The target was a DUF4268 domain-containing protein from Acinetobacter: MDMLSQFTQWVNKQSAIAKQQGFMIEINIHESYFTQIFLDNDEFIAEITFWKNYNLFHVEILSTCSEEHLYINSGEYDPNIKFSDFFSDFLERLQLKNEYDFN

The starting binder was this nanobody, numbered sequentially along its chain: EVQLVESGGGLVQPGGSLRLSCTTSTSLSSLLYIGWYRQAPGKQRELVASIFEGDELEYADSMKGRFTISRDNARNTVFLEMNNLTTEDTAVYYCNAILISASGLLLSYWGQGTQVTVSS

Modelled complex:
Amino acid sequence: MDMLSQFTQWVNKQSAIAKQQGFMIEINIHESYFTQIFLDNDEFIAEITFWKNYNLFHVEILSTCSEEHLYINSGEYDPNIKFSDFFSDFLERLQLKNEYDFN
Amino acid sequence: EVQLVESGGGLVQPGGSLRLSCTTSTSLSSLLYIGWYRQAPGKQRELVASIFEGDELEYADSMKGRFTISRDNARNTVFLEMNNLTTEDTAVYYCNAILISASGLLLSYWGQGTQVTVSS
Repeated sequence: MDMLSQFTQWVNKQSAIAKQQGFMIEINIHESYFTQIFLDNDEFIAEITFWKNYNLFHVEILSTCSEEHLYINSGEYDPNIKFSDFFSDFLERLQLKNEYDFN
Repeated sequence: EVQLVESGGGLVQPGGSLRLSCTTSTSLSSLLYIGWYRQAPGKQRELVASIFEGDELEYADSMKGRFTISRDNARNTVFLEMNNLTTEDTAVYYCNAILISASGLLLSYWGQGTQVTVSS
């Protein structure tokens, strides 16, 4: 399973958690190009985009009220790190539990 | 940095048509992706239509031939033609562009949005 497909599986699991915490979720899956998730609520407008070529990612969080950028990061995904750990700063800033917190 | 400016929104009656424009500050050929999204109050952003590099087009299933995405490379502009509009098409419409920077970073840019209101 390629890294984009693994990211998409992780995003599907993470989206279920986010919905339980009140986020509105949209996931765009383009199997040859990228997977994108949008996570929005009354406080945050957030995005992760993961591009298949070179395993590139882009994350950002805006304030819903001011549209000020609260967090922006881009780079290459390190496949030696689990997605939940790699994107932990993003999840913490959204006050989201990750898949490890479901016990 | 890429700037995106949407225009062409407005008030239209049900059954009417509008053409939205998204003008980019960079060549369209430098983009990996440009897409139209919309967001109605209290709803999630949803994809409407998109163009990938190499001119592959994609439409959300719910748009079923009513909407057409196209581009004019000479003007750095992507269009969304919307036909047979209903009140359910009322939303702010945004364009999104994705590219790889000269330093190898994946970047995602958004425009400010243009309001489309369908009402009698």

The structures and binding effects I describe were all inferred by computation, and none was observed in an experiment.

The first candidate combined Y33→L in the binder's CDR1 with L106→Q in CDR3, and the modelled interface deteriorated sharply. In the parent, meaning the best design so far, Y33 had rested against target F34. L106 had nestled among target T49, W51, L56, F57 and H58, with backbone hydrogen bonds to H58 and S74. A polar amide may have suited that largely nonpolar patch poorly, but the candidate could not be placed reliably, and either swap could have been responsible.

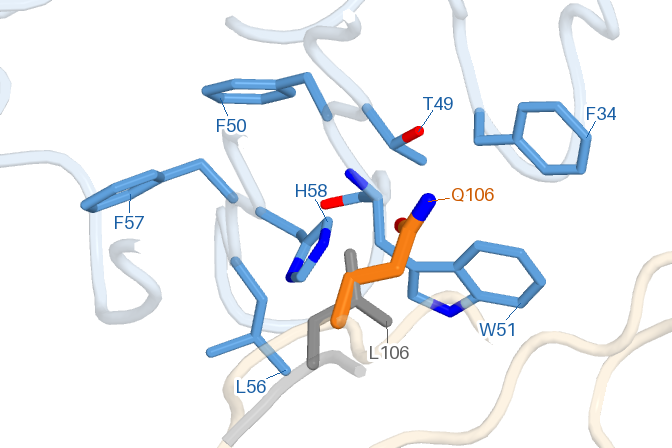
L106→Q is overlaid on the parent's pose near target W51, L56 and H58, with the old side chain gray, the new one orange and the target's residues blue. Dashes in these pictures mark polar contacts in a single prediction; a bond that most other predictions lack is treated as absent in the text.

The next candidate, with Y33→F and L106→Y, came out far behind in the prediction. Phenylalanine kept the ring that had met target F34 and dropped only a hydroxyl, while tyrosine brought a much bulkier group to leucine's place beside target W51 and H58. That was the more drastic chemical change, though no dependable structure emerged to separate their effects.

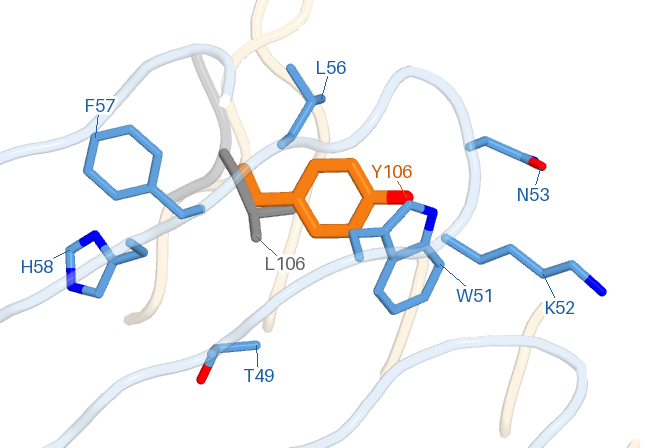
L106→Y is superimposed on the parent's pose among target T49, W51, L56 and H58.

With E56→F in the binder's CDR2, the modelled interface deteriorated badly. The glutamate had both leaned against target Y33 and hydrogen-bonded to it. Phenylalanine could in principle stack with a tyrosine, but its side chain could not replace that bond. This may explain why the candidate found no convincing position on the target.

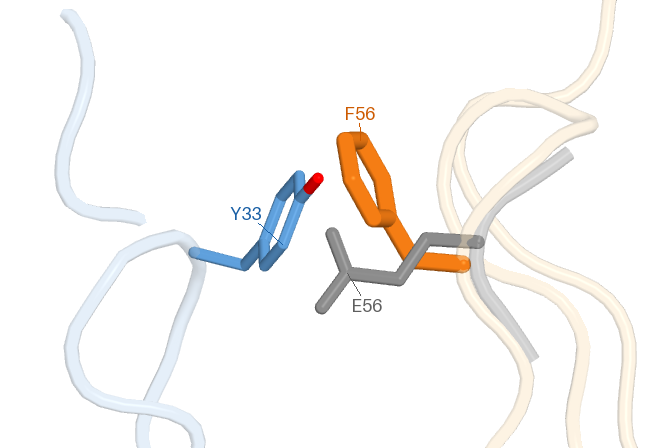
E56→F appears beside target Y33, laid onto the parent's pose.

Then came L106→Y alone, which finished far behind in the prediction. Its placement was uncertain, but the comparison was clean: this swap did the damage without any change at binder position 33. The space that leucine had filled between target T49, W51, L56, F57 and H58 was probably a poor match for a long, rigid aromatic side chain.

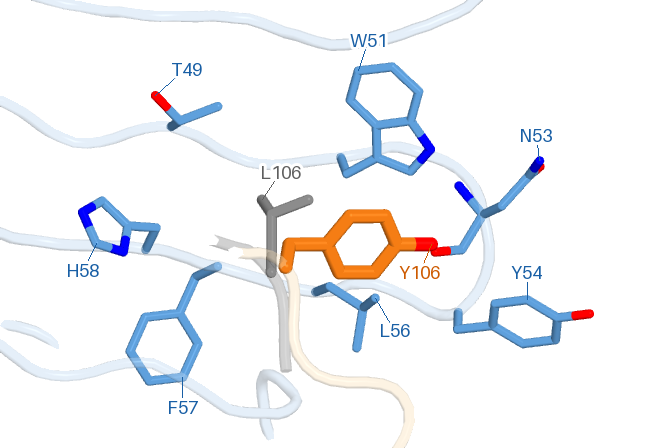
The single swap L106→Y is set onto the parent's pose near target W51, L56, F57 and H58.

Pairing Y33→P with the CDR3 swap I98→S made the modelled interface deteriorate severely. Both original residues had touched target F34, and I98 had also reached target W51. Proline removed a ring and constrained the backbone, while serine removed most of a hydrophobic side chain. Either could have undermined that packing, and no trustworthy complex was available to tell which.

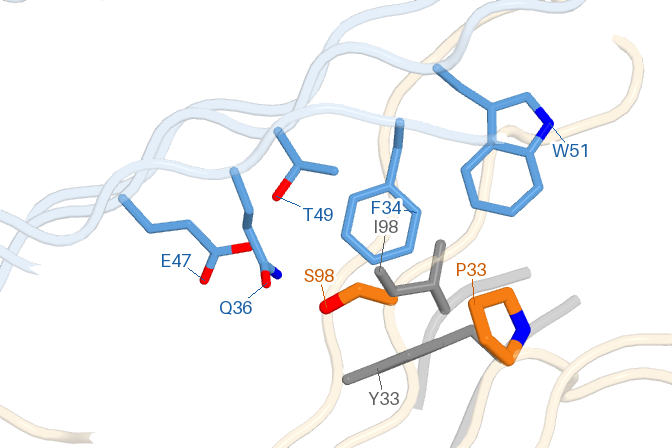
I98→S and Y33→P are overlaid on the parent's pose, facing target F34, Q36 and W51.

The candidate carrying L106→V fell far behind in the prediction. Valine kept the hydrophobic character, yet the binder no longer had a well-defined placement. Being shorter and branched closer to the backbone, valine may have failed to reach across target W51, L56 and F57 as leucine had. Shape appeared to matter here as well as greasiness.

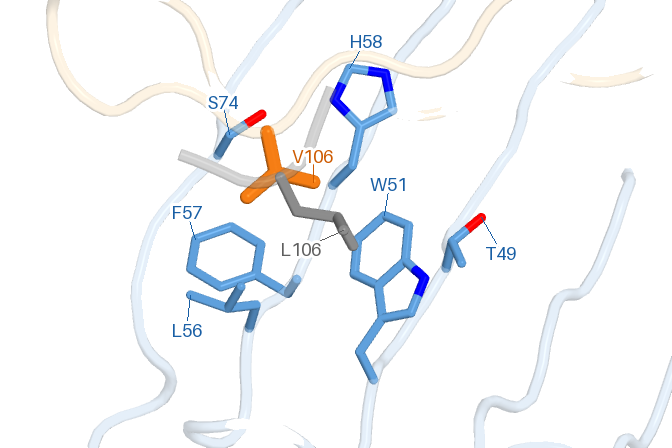
L106→V is shown with target T49, W51, L56, F57, H58 and S74.

After I98→T, the modelled interface deteriorated steeply. Threonine retained isoleucine's branching but was smaller and carried a hydroxyl, so it plausibly offered less to the rings of target F34 and W51. The new arrangement was too uncertain to show whether that hydroxyl found any partner in return.

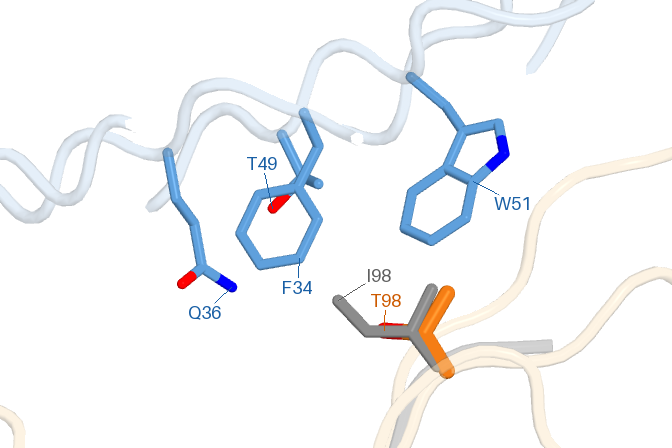
I98→T is placed on the parent's pose beside target F34, Q36, T49 and W51.

Two CDR2 swaps, F52→L and E58→Q, came out about level with the parent in the prediction. Leucine kept phenylalanine's contacts with target Y33 and F34 but lost target H30. Glutamine preserved the hydrogen bond to H30 and also lay against it, as did the binder's Y33. Those shifts may have balanced out, and the starting design remained the parent.

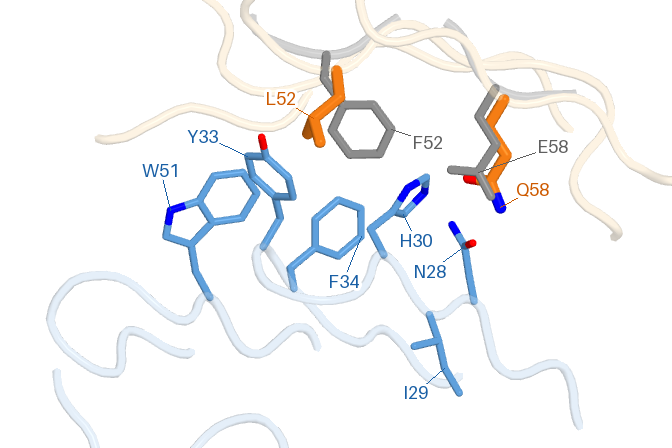
F52→L and E58→Q are drawn near target H30, Y33 and F34.

S108→Q, in CDR3, put its candidate far behind in the prediction. The small serine had sat against target H58 while hydrogen-bonding to target E47. Glutamine could also form hydrogen bonds, but its extra length may have crowded the site. Without a reliable model of the complex, that remained an inference.

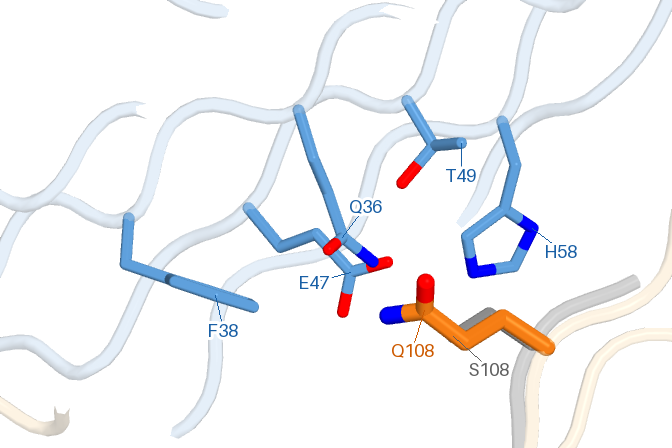
S108→Q is superimposed on the parent's pose near target E47, T49 and H58.

With D55→G in CDR2, the modelled interface improved. Neither aspartate nor glycine made a lasting contact with the target, so the contacts did not explain the gain. Glycine might have eased a turn in the loop, or losing a negative charge might have helped near an acidic target. This candidate became the parent.

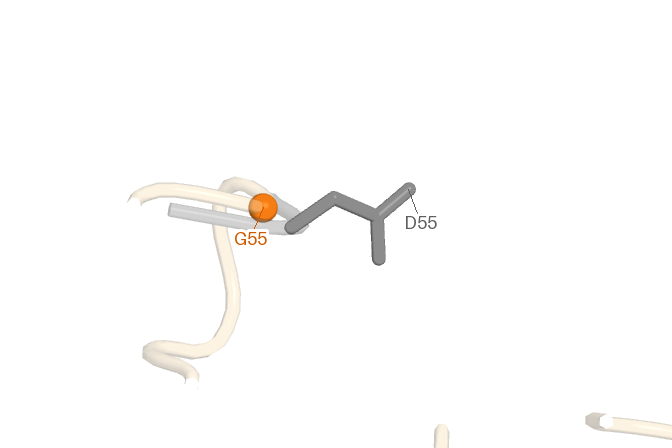
D55→G is shown with no target residue near enough to be drawn.

On that background, the CDR3 swap L105→M came out behind in the prediction. Leucine had touched target S74, and methionine reached both S74 and G75. Touching more of the target was evidently not enough, perhaps because such small residues offered little reward for holding a flexible chain still. The parent kept its leucine.

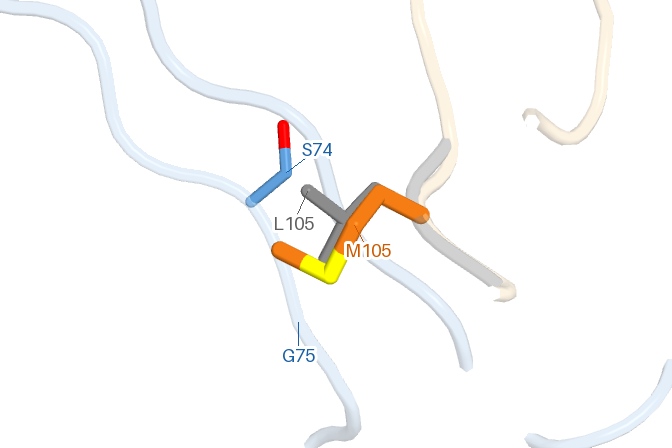
L105→M appears next to target S74 and G75.

When G54→S and I98→A were made together, the modelled interface deteriorated greatly. Binder G54 had made no consistent contact, while I98 in this parent had lain against target F34. Alanine probably left a gap, in keeping with the earlier short replacements. But the complex was poorly defined, and losing a flexible glycine in CDR2 could also have contributed.

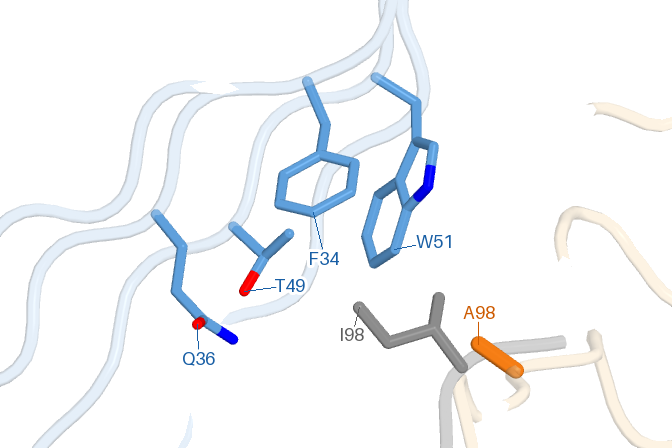
I98→A is drawn with target F34, Q36, T49 and W51.

The candidate with I98→K came out far ahead in the prediction. Lysine gave up isoleucine's contact with target F34, lay along target T49 and W51, and formed a salt bridge with target E47. Its hydrocarbon stem apparently supplied packing that the short replacements could not, while delivering a positive charge to the acid.

The surroundings shifted too. Binder S108 lost its hydrogen bond to target E47, and binder L106 left target T49. In the framework, Y37 lost its bond to target N28 but settled against target Q36, while Q44 gained contact with target E26 and a hydrogen bond to the backbone of target M24. K98 joined G55 in the new parent.

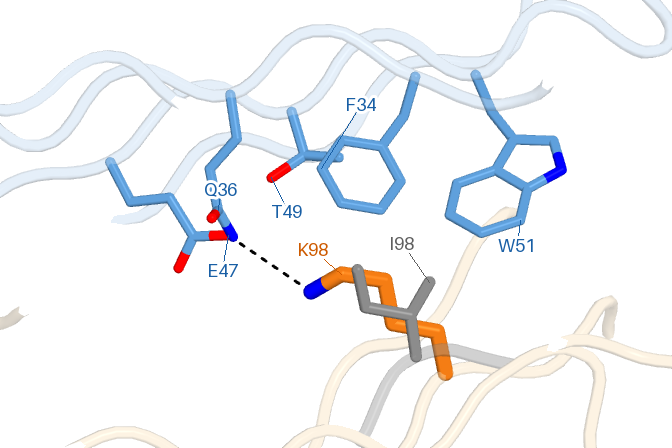
I98→K is shown among target F34, Q36, E47, T49 and W51.

Next, I100→V and L105→D were combined in CDR3, and the modelled interface improved. Valine still touched target L56, and aspartate still touched target S74. Elsewhere, binder Q44 gained packing against target M24 and a hydrogen bond to target D40, while binder L106 lost its backbone bond to S74. A polar residue may have suited position 105, beside a serine, but neither swap was tested alone, so neither could claim the credit. Both were carried forward.

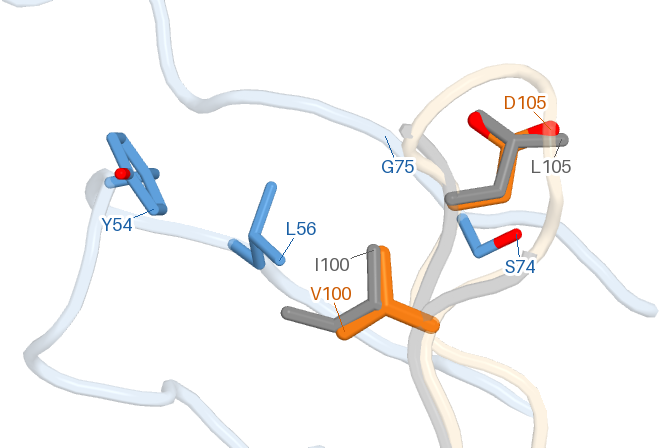
L105→D and I100→V appear with target Y54, L56, S74 and G75.

K98→R left its candidate far behind in the prediction. Arginine preserved the positive charge, yet no credible placement resulted. Its longer side chain and broad, flat tip may have been unable to meet target E47 while fitting against target T49 and W51 as lysine had. Charge alone did not seem sufficient.

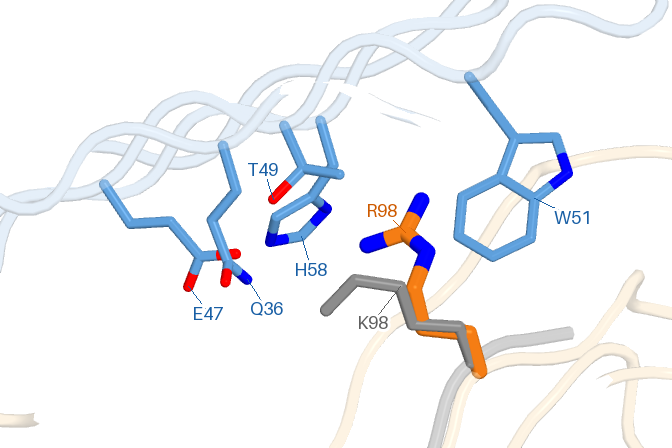
K98→R is overlaid on the parent's pose near target E47, T49 and W51.

With L106→H, the modelled interface deteriorated drastically. The parent's leucine had been tucked against target W51, L56, F57 and H58, with a backbone hydrogen bond to H58. Histidine's contacts could not be established, but a flat, polar ring was probably a poor substitute for a branched hydrocarbon.

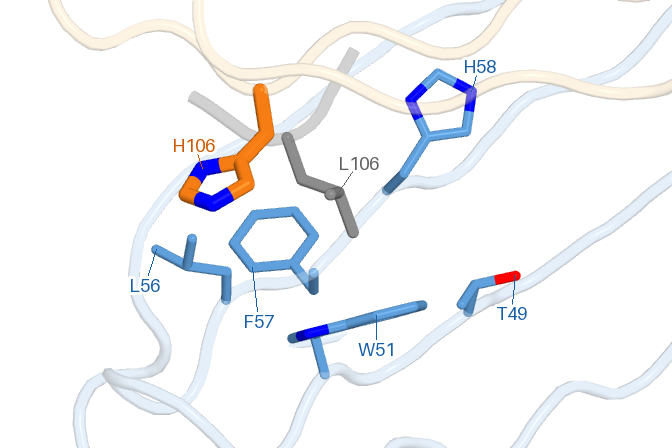
L106→H is laid onto the parent's pose among target W51, L56, F57 and H58.

The swap L106→N also landed far behind in the prediction. Asparagine branched at the same point as leucine but brought an amide to the patch around target W51 and L56, and the binder's position became uncertain. Together with the valine result, this suggested that the site needed both leucine's shape and its nonpolar surface.

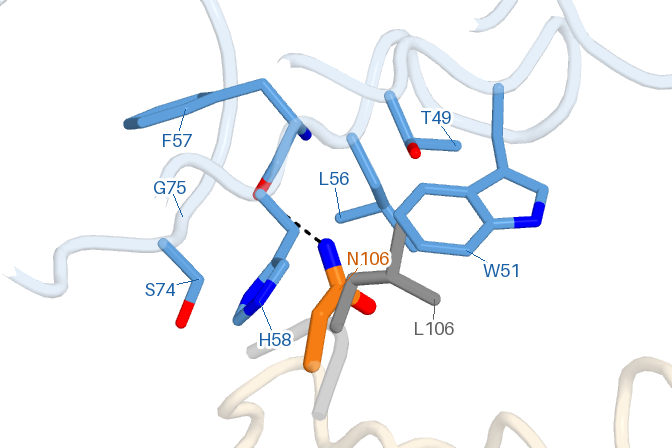
L106→N is drawn beside target W51, L56, F57, H58 and S74.

For the candidate combining L32→M in CDR1 with F52→M in CDR2, the modelled interface deteriorated heavily. M32 kept leucine's contact with target W51, while M52 kept target Y33 and F34 but exchanged W51 for H30. Binder L106 also lost W51, binder D105 lost target S74, and binder Q44 moved a hydrogen bond from target D40 to the backbone of target F38. Looser packing around W51 was a plausible cause, although it could not be assigned to either swap. Neither was kept.

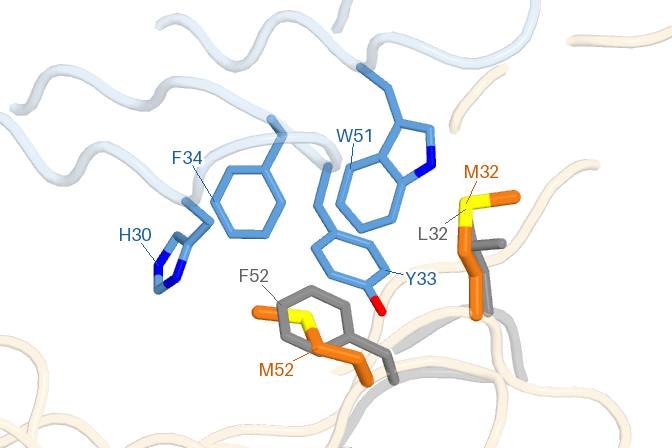
F52→M and L32→M are shown with target H30, Y33, F34 and W51.

The best design overall carried D55→G, I98→K, I100→V and L105→D, and it came out far ahead of the starting nanobody in the prediction, with a confidently modelled interface. This was its sequence: EVQLVESGGGLVQPGGSLRLSCTTSTSLSSLLYIGWYRQAPGKQRELVASIFEGGELEYADSMKGRFTISRDNARNTVFLEMNNLTTEDTAVYYCNAKLVSASGDLLSYWGQGTQVTVSS

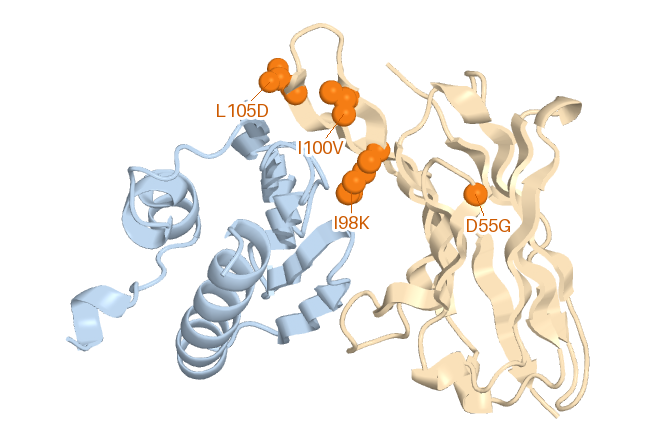
The whole final complex is shown with the target pale blue, the binder pale orange and the side chains that differ from the start as orange spheres.

So what did this target want from a binder? Above all, the predictions favored two CDR3 side chains against its strands: lysine at 98, lying along target T49 and W51 to reach E47, and leucine at 106, fitted against target W51, L56, F57 and H58. They also favored keeping a small serine at 108 and a hydrogen-bonding glutamate at 56, opposite target Y33. Around these, binder L32, Y33 and F52 covered the aromatic patch of target Y33, F34 and W51. Framework residues Y37, Q44, R45 and W110 gathered around target F38, with R45 forming a salt bridge to target D40, though none of them was varied.

There was more freedom elsewhere on the binder. The predictions preferred glycine at 55 and the pairing of valine at 100 with aspartate at 105, and they tolerated leucine at 52 together with glutamine at 58. They disfavored methionine at 105 or at 32 and 52 together, phenylalanine at 56, and glutamine at 108. Most consistently, they argued against short side chains or arginine at 98, and against making 106 shorter, more polar or aromatic.